User: The target is an HTH asnC-type domain-containing protein from bacteria.

Target sequence: MDIFDARLLNALQSRARATAEELSALVGLSPDACRKRVARLRASGLIEAEIAILDPARAGRGLMLIVEVTLQNERKRDLDRFKSAMQAAPEVMQCYYVTGNADFILMISARDMAEYEAFTRRHFFAEDNVLRFRTSAVMDRVKTGFAIPVEGD

Starting nanobody, numbered sequentially along the chain: EVQLVESGGGLVKPGGSLRLSCAASGRTSSIQEMAWFRQAPGKEREFVSAIDIFGLTRYADSVKGRFTISRDNAKNSLYLQMNSLRAEDTAVYYCAASPWNPKKFLADDFDYWGQGTLVTVSS

A model of the two together, with the target as the first chain:
């Protein structure tokens, strides 16, 4: 990955809808060269996804929760069962299998505490393998972006 | 860190009532679960009742229908209303708190403990 690919990737992480002409001005390549490089970067899979990011409050799901979960058993089938349930749950925005004091860290959006309580009944209390969980309500979304700084070779 | 202080213990006749209180201070925002445990002389500490951040209550089978747990979040206080008391309810009652929502209510799942308050039920 060269310096021009790195510049394009950094620009696209803040301006996903940037035109080839806007990218050209930022990067110092012709618009056609930018188009070709961006197409190659998408085809390689380095650009994992292009998605809209919503304001949770305006979307009516302003209760944001960070949840730590500890499982009783960590056999592969137990982990896969929990991972599948979290992948299927629309309330779960992110789910990470982690090292440390908990097995999983979840980012959850909910309309209110009643919706979150119902979620915990379905996924934590009803699941024999969930040993305990800890809920932190997000007071302020200080920085929530996905940007990864990229440097050229 | 959290400090817990119980009060309201005493001597009562069988069939009587007592109300225990537990005042929490310190970093109380970290508390996810509060509970009452009890320990009779010569026995292990046993779970009595718990209440979580949703207000969902749990009771040991031995106290269901007789005891009511409640929490006042504004006062950072936990209460246990004990009715229809029996001789076997005689114990030191402990307030406990956890930064976790445990599914099994074992003493090891609670990080913070009060000093205990004695309840004696005798004729």
């Amino acid at each position: 990955m060269d310096i021009f690919d790195a510049r394009l990737l950094n620009a696209l992480q803040s301006r996903a809808r940037a035109t080839a002409e806007e990218l050209s001005a930022l990067v110092g390549l012709s618009p056609d060269a930018c188009r070709k490089r961006v197409a190659r970067l998408r085809a390689s899979g380095l650009i994992e996804a292009e998605i809209a990011i919503l304001d949770p409050a305006r979307a009516g799901r302003g209760l944001m929760l960070i949840v730590e979960v500890t499982l009783q058993n960590e056999r592969k089938r137990d982990l896969d069962r929990f991972k599948s349930a979290m992948q299927a749950a629309p309330e779960v925005m992110q789910c990470y299998y982690v090292t440390g004091n908990a097995d999983f860290i979840l980012m959850i959006s909910a309309r209110d505490m009643a919706e979150y309580e119902a979620f915990t009944r379905r996924h934590f209390f009803a699941e024999d393998n969930v040993l305990r969980f800890r809920t932190s309500a997000v007071m302020d979304r200080v920085k929530t972006g996905f940007a990864i700084p990229v440097e050229g070779d | 860190e959290v400090q817990l202080v119980e009060s309201g213990g005493g001597l009562v006749k069988p069939g009587g009532s007592l109300r225990l209180s537990c005042a929490a201070s310190g970093r109380t925002s970290s508390i996810q679960e509060m509970a009452w445990f009890r320990q009779a002389p010569g026995k292990e500490r046993e779970f009595v009742s718990a209440i979580d951040i949703f207000g969902l209550t749990r009771y040991a089978d031995s106290v269901k229908g007789r005891f009511t747990i409640s929490r006042d979040n504004a006062k950072n206080s936990l209460y246990l209303q004990m009715n229809s008391l029996r001789a076997e309810d005689t114990a030191v009652y402990y307030c406990a708190a956890s930064p976790w929502n445990p599914k099994k209510f074992l003493a090891d799942d609670f990080d913070y403990w009060g000093q205990g308050t004695l309840v004696t039920v005798s004729s």

Nothing here is measured; all structures and effects on binding are a model's predictions.

Up, down or flat: how does Asn101Arg in the binder affect binding?

Advisor: Down, by prediction. In the starting design, our template, Asn101 of CDR3 rests against target Phe133, and their backbones share a hydrogen bond. With arginine, the binder cannot be placed reliably. A long, charged side chain may fit poorly beside that aromatic ring.

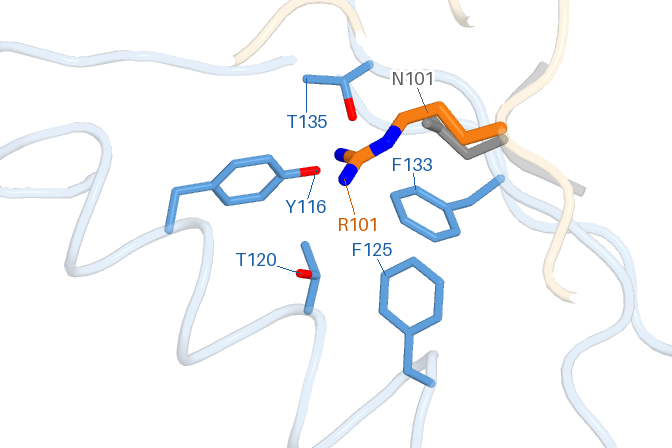
Asn101Arg near target Phe125, Phe133 and Thr135, with the old side chain gray, the new one orange and target residues blue. In every panel, a dashed line is a polar contact in that particular model; a bond that most other predictions lack is treated as absent in the text.

User: Is the Lys103Phe mutant a stronger binder than the template, or a weaker one?

Advisor: Neither; it is predicted to bind equivalently. Lys103 in CDR3 hydrogen-bonds to the target backbone at Phe124, Phe125, Glu127 and Val130. Phenylalanine gives up those bonds but still lies against target Phe125 and Leu131 and keeps the main-chain bond to Leu131. Nonpolar contact may offset the loss. The template keeps lysine.

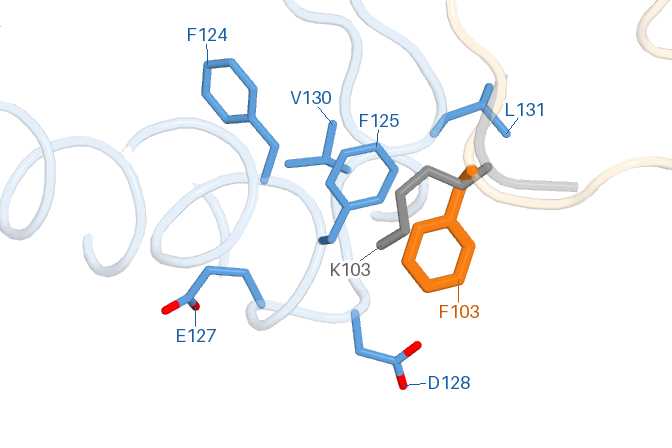
Lys103Phe among target Phe124, Phe125, Glu127, Val130 and Leu131.

User: Does Gln32Leu weaken the interaction?

Advisor: Yes, it weakens the modelled interaction. Gln32 in CDR1 lies along target Arg134 and Thr135 and hydrogen-bonds to the Thr135 backbone. The mutant has no dependable pose, but leucine lacks the polar amide, so losing that bond is a plausible cause.

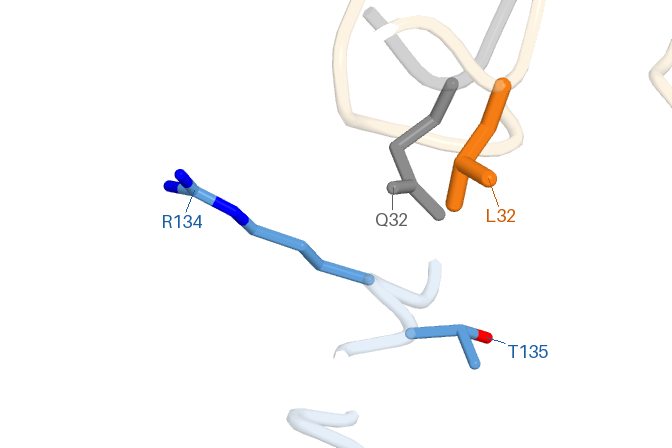
Gln32Leu beside target Arg134 and Thr135.

User: How does Trp100Gln stack up against the template?

Advisor: Far behind it in predicted binding. Trp100 in CDR3 covers the target's strand residues Glu68, Arg132, Phe133 and Arg134. With glutamine, no convincing complex forms. The broad indole ring suits the flat groups and long stems of arginines, a surface glutamine is probably too small to cover.

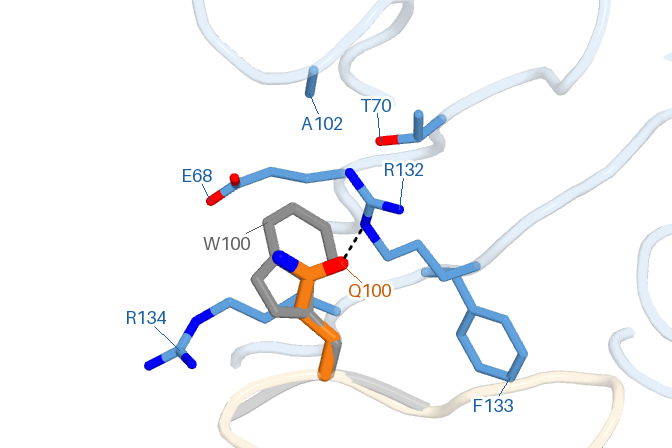
Trp100Gln with target Glu68, Arg132, Phe133 and Arg134.

User: Is Asn101Leu deleterious to binding?

Advisor: No, it is predicted to be neutral. Leucine keeps both the backbone hydrogen bond and the packing that asparagine has with target Phe133. The amide therefore seems dispensable, although a hydrophobic replacement is not by itself enough for a gain. The template is unchanged.

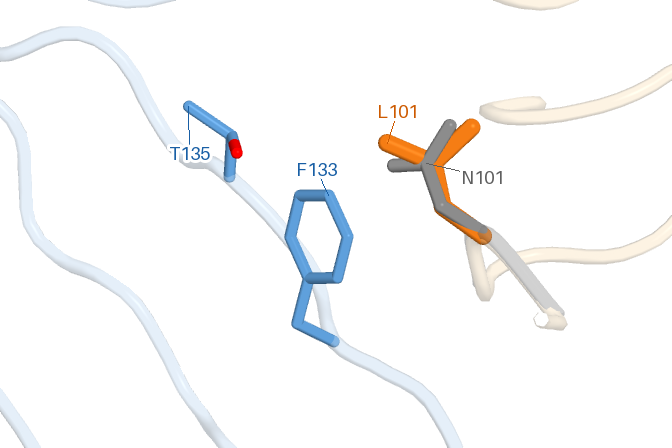
Asn101Leu next to target Phe133 and Thr135.

User: Characterise the binding outcome of Gln32Tyr.

Advisor: Severely impaired binding is predicted. Where glutamine fits against target Arg134 and bonds to the Thr135 backbone, tyrosine leaves the binder's position uncertain. Its hydroxyl can form hydrogen bonds, but the large, rigid ring probably cannot put it where the amide sits.

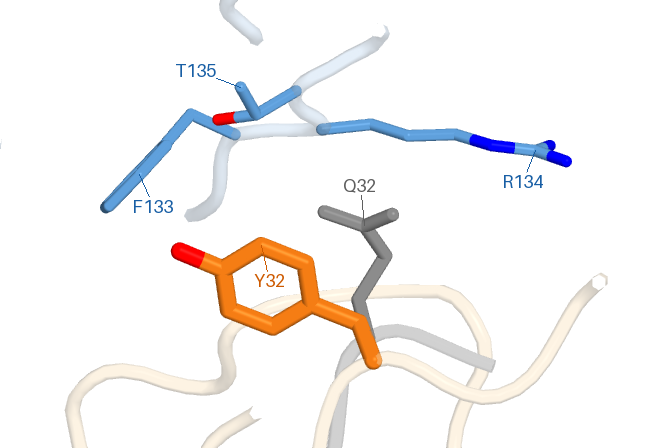
Gln32Tyr alongside target Phe133, Arg134 and Thr135.

User: Up, down or flat: what do Gln32Leu and Asn101Val do together?

Advisor: Sharply down, in the prediction. The original residues both bond to the backbone of one target strand, at Thr135 and Phe133 respectively, and the double mutant has no trustworthy placement. Gln32Leu is unfavorable alone and probably contributes, but this pair cannot show what valine does by itself.

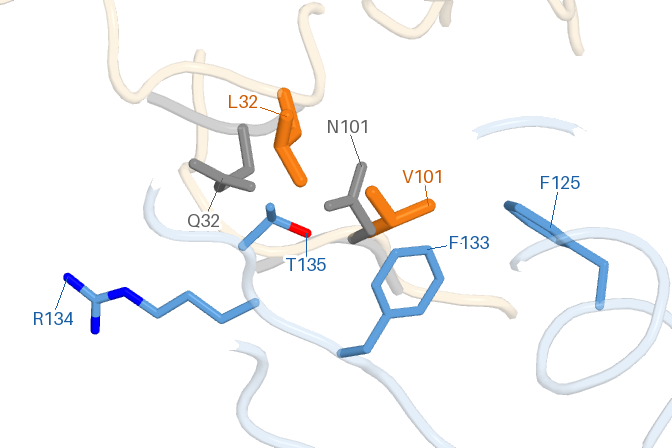
Gln32Leu and Asn101Val with target Phe125, Phe133, Arg134 and Thr135.

User: Does Phe54Tyr with Pro99Lys make a stronger binder or a weaker one?

Advisor: A weaker one, as modelled. Phe54 in CDR2 sits on the target's helical residues Met113, Tyr116 and Glu117, while Pro99 in CDR3 only grazes target Arg134. The mutant's contacts are uncertain. Burying a hydroxyl against the helix could be costly, as could bringing lysine near arginine, and the two effects cannot be separated.

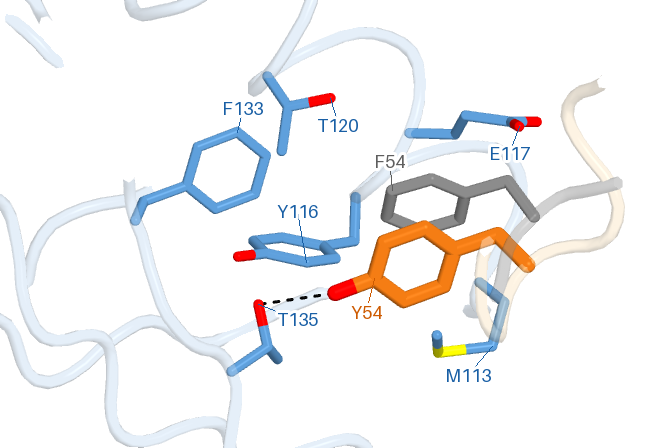
Phe54Tyr facing target Met113, Tyr116, Glu117 and Thr120.

User: Does Phe54Lys with Lys103Trp weaken the interaction?

Advisor: Yes, it is expected to weaken it greatly, and no reliable bound arrangement emerges. The first mutation replaces the ring on target Met113 and Tyr116 with a flexible, charged chain. The second puts a bulky ring where lysine bonds to the target backbone around Glu127. Either or both could be responsible.

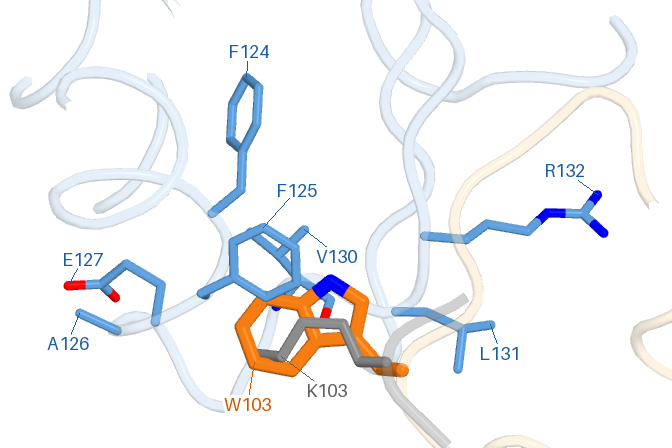
Lys103Trp, with the mutant laid onto the earlier design's pose, near target Phe125, Glu127 and Leu131.

User: How does Asn101Val alone compare with the template?

Advisor: Ahead of it in predicted binding, so this mutant becomes the template. Valine keeps the packing and backbone bond with target Phe133, while binder Lys103 loses its bonds to target Phe124 and Val130. The contacts thus do not explain the gain. Perhaps compact, beta-branched valine favors the extended backbone that pairs with a strand. Whatever the benefit, it does not rescue Gln32Leu in the earlier pair.

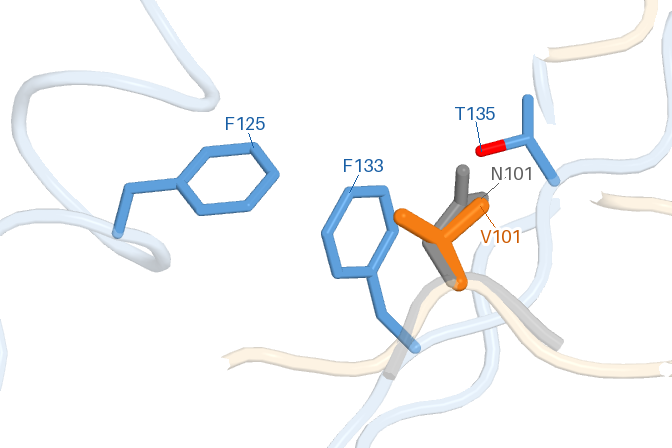
Asn101Val beside target Phe125, Phe133 and Thr135.

User: Is Pro99Trp deleterious on this new template?

Advisor: No, its computed effect is neutral. Proline hardly reaches target Arg134, whereas tryptophan lies against it and hydrogen-bonds to it through its own backbone. The backbone of binder Ser30 also gains a bond to Arg134, but binder Arg58 loses contact with target Phe125. The added contacts bring no net advantage, and proline stays.

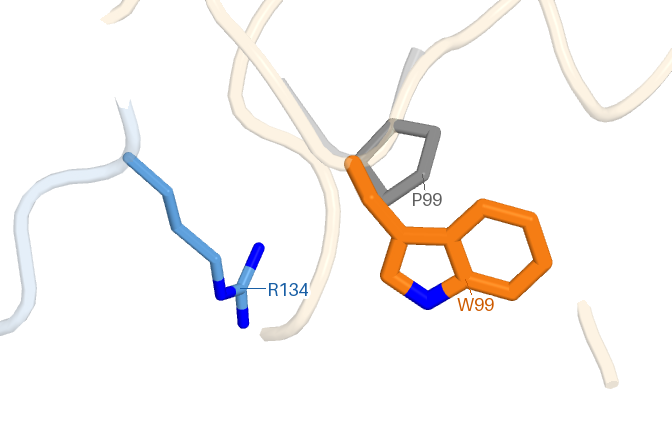
Pro99Trp next to target Arg134.

User: Characterise the outcome of Arg58Val with Trp100Val.

Advisor: Greatly impaired binding, by prediction, with no credible pose. In the template, Arg58 of CDR2 leans on target Phe125, and Trp100 spans target Glu68 and Arg132 through Arg134. Losing the indole is the likelier cause, given Trp100Gln, though Arg58Val may contribute.

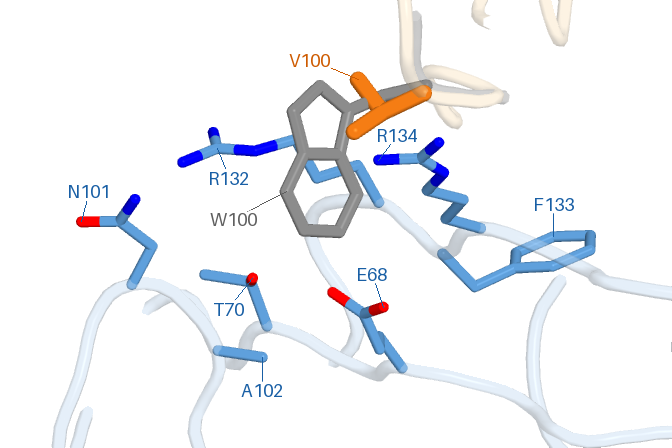
Trp100Val near target Glu68, Thr70, Arg132 and Arg134.

User: Up, down or flat for Val101Ile with Lys103Phe?

Advisor: Down, as modelled. Isoleucine retains valine's contacts with target Phe133. Phenylalanine keeps those with target Phe125 and Leu131 and adds Val130, but drops lysine's hydrogen bond to the Glu127 backbone. Since Lys103Phe is neutral on the starting design, isoleucine's extra bulk may be the cost, or the lost bond may matter more in this setting.

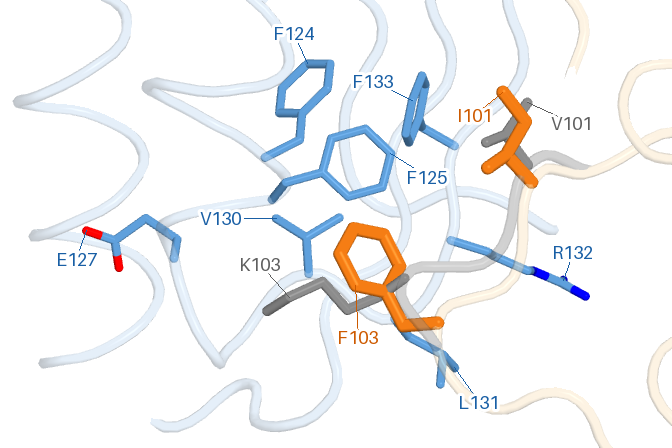
Val101Ile and Lys103Phe among target Phe125, Glu127, Val130, Leu131 and Phe133.

User: With Val101 in place, is the Trp100Gln mutant stronger or weaker than the template?

Advisor: Much weaker, in the prediction. Without the ring that lies across target Glu68, Arg132, Phe133 and Arg134, the binder again has no well-defined position. Valine next door apparently does not reduce its dependence on tryptophan.

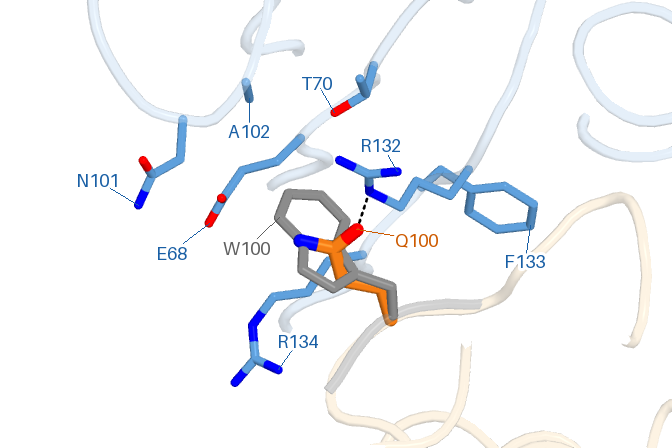
Trp100Gln shown with target Glu68, Thr70, Arg132, Phe133 and Arg134.

User: Does Arg58Leu with Pro99Arg weaken the interaction?

Advisor: No, the predicted interaction is essentially unaffected. Leu58 gives up arginine's contact with target Phe125 and finds no lasting replacement, while Arg99, like proline, only brushes target Arg134. Both positions look peripheral, and neither mutation is carried forward.

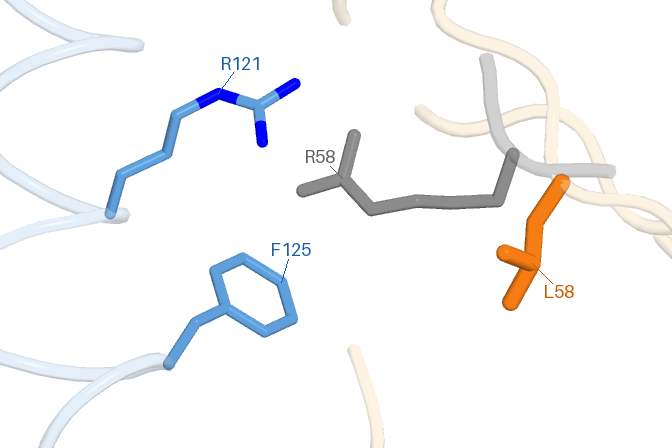
Arg58Leu near target Arg121 and Phe125.

User: How does Leu56Arg stack up against the template?

Advisor: Ahead of it on computed binding, and the template takes on Arg56. Leucine at this CDR2 position simply rests against target Glu117. Arginine forms a salt bridge with that glutamate, hydrogen-bonds to target Thr120 and reaches Phe125. Binder Phe54 also gains contact with target Thr120 and Phe133, while binder Arg58 leaves Phe125. A long, positive side chain plausibly suits this acidic spot on the helix better than a nonpolar one.

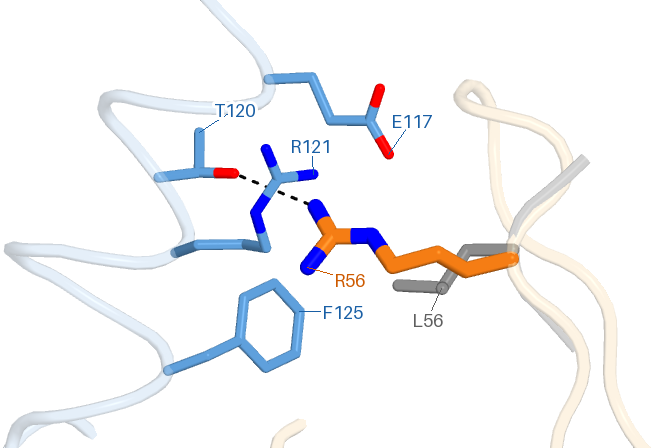
Leu56Arg, with the old binder laid onto the new pose, beside target Glu117, Thr120, Arg121 and Phe125.

User: Is Asp52Asn with Lys103Gln deleterious?

Advisor: No; the pair is predicted to be advantageous, and both join the template. Gln103 keeps lysine's contacts with target Phe125, Glu127 and Leu131 and adds hydrogen bonds to the backbone of Phe124 and Val130. Its amide can both donate and accept, which may suit this stretch of main chain. Residue 52 in CDR2 only skims target Phe125 before and after, and binder Arg56 loses its contact with that ring. The new bonds point toward glutamine, but removing aspartate's charge could also matter, so neither gets sole credit.

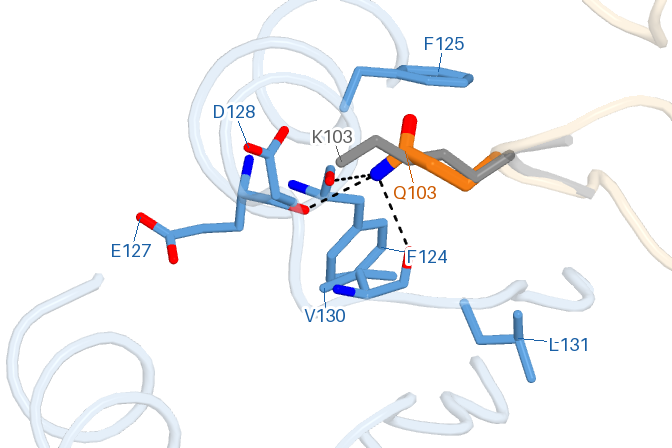
Lys103Gln among target Phe124, Phe125, Glu127, Val130 and Leu131.

User: Characterise the binding outcome of Pro102Leu.

Advisor: Unchanged binding is predicted. Pro102 in CDR3 makes glancing contact with target Phe125, Leu131 and Arg132, whereas leucine settles against Arg132. Binder Arg56 regains target Phe125, and binder Lys104 hydrogen-bonds to target Gln72. Losing proline's rigidity may cancel these additions, and the mutation is not kept.

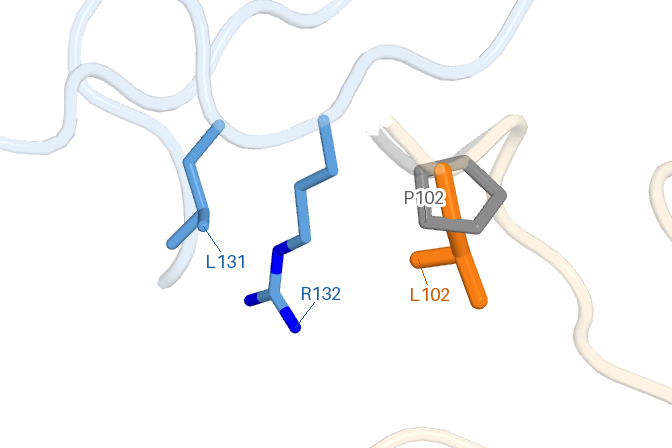
Pro102Leu beside target Leu131 and Arg132.

User: Which design ranks highest overall?

Advisor: The one carrying Asp52Asn, Leu56Arg, Asn101Val and Lys103Gln. Its predicted binding is far better than the starting design's, and its interface is modelled with confidence.

Its sequence: EVQLVESGGGLVKPGGSLRLSCAASGRTSSIQEMAWFRQAPGKEREFVSAINIFGRTRYADSVKGRFTISRDNAKNSLYLQMNSLRAEDTAVYYCAASPWVPQKFLADDFDYWGQGTLVTVSS

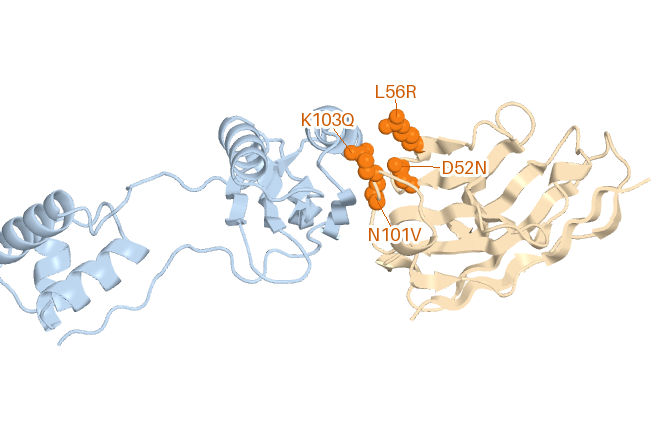
The whole final complex, with the target pale blue, the binder pale orange and side chains that differ from the start as orange spheres.

User: What does this target want from a binder?

Advisor: The predictions favor a binder that follows the target strand from Leu131 to Thr135 and bonds to its backbone. That means glutamine at binder position 32 to reach target Thr135, tryptophan at 100 to cover the surface around target Arg132 and Arg134, and compact valine at 101 against target Phe133. At binder position 103 they favor glutamine, seen only together with Asn52, bonding to the target backbone at Phe124, Glu127 and Val130.

On the target helix, they favor binder Phe54 against Met113 and Tyr116, and binder Arg56 near Glu117. The salt bridge deserves caution, because in the final complex Arg56 stands out instead for lying close to the like charge of target Arg121.

The predictions disfavor shrinking binder Trp100, placing leucine or tyrosine at 32, and placing arginine at 101. Replacing Phe54 also looks risky, though that evidence comes only from double mutants. The substitutions Arg58Leu with Pro99Arg, Pro99Trp and Pro102Leu all leave predicted binding about level, even where they add contacts.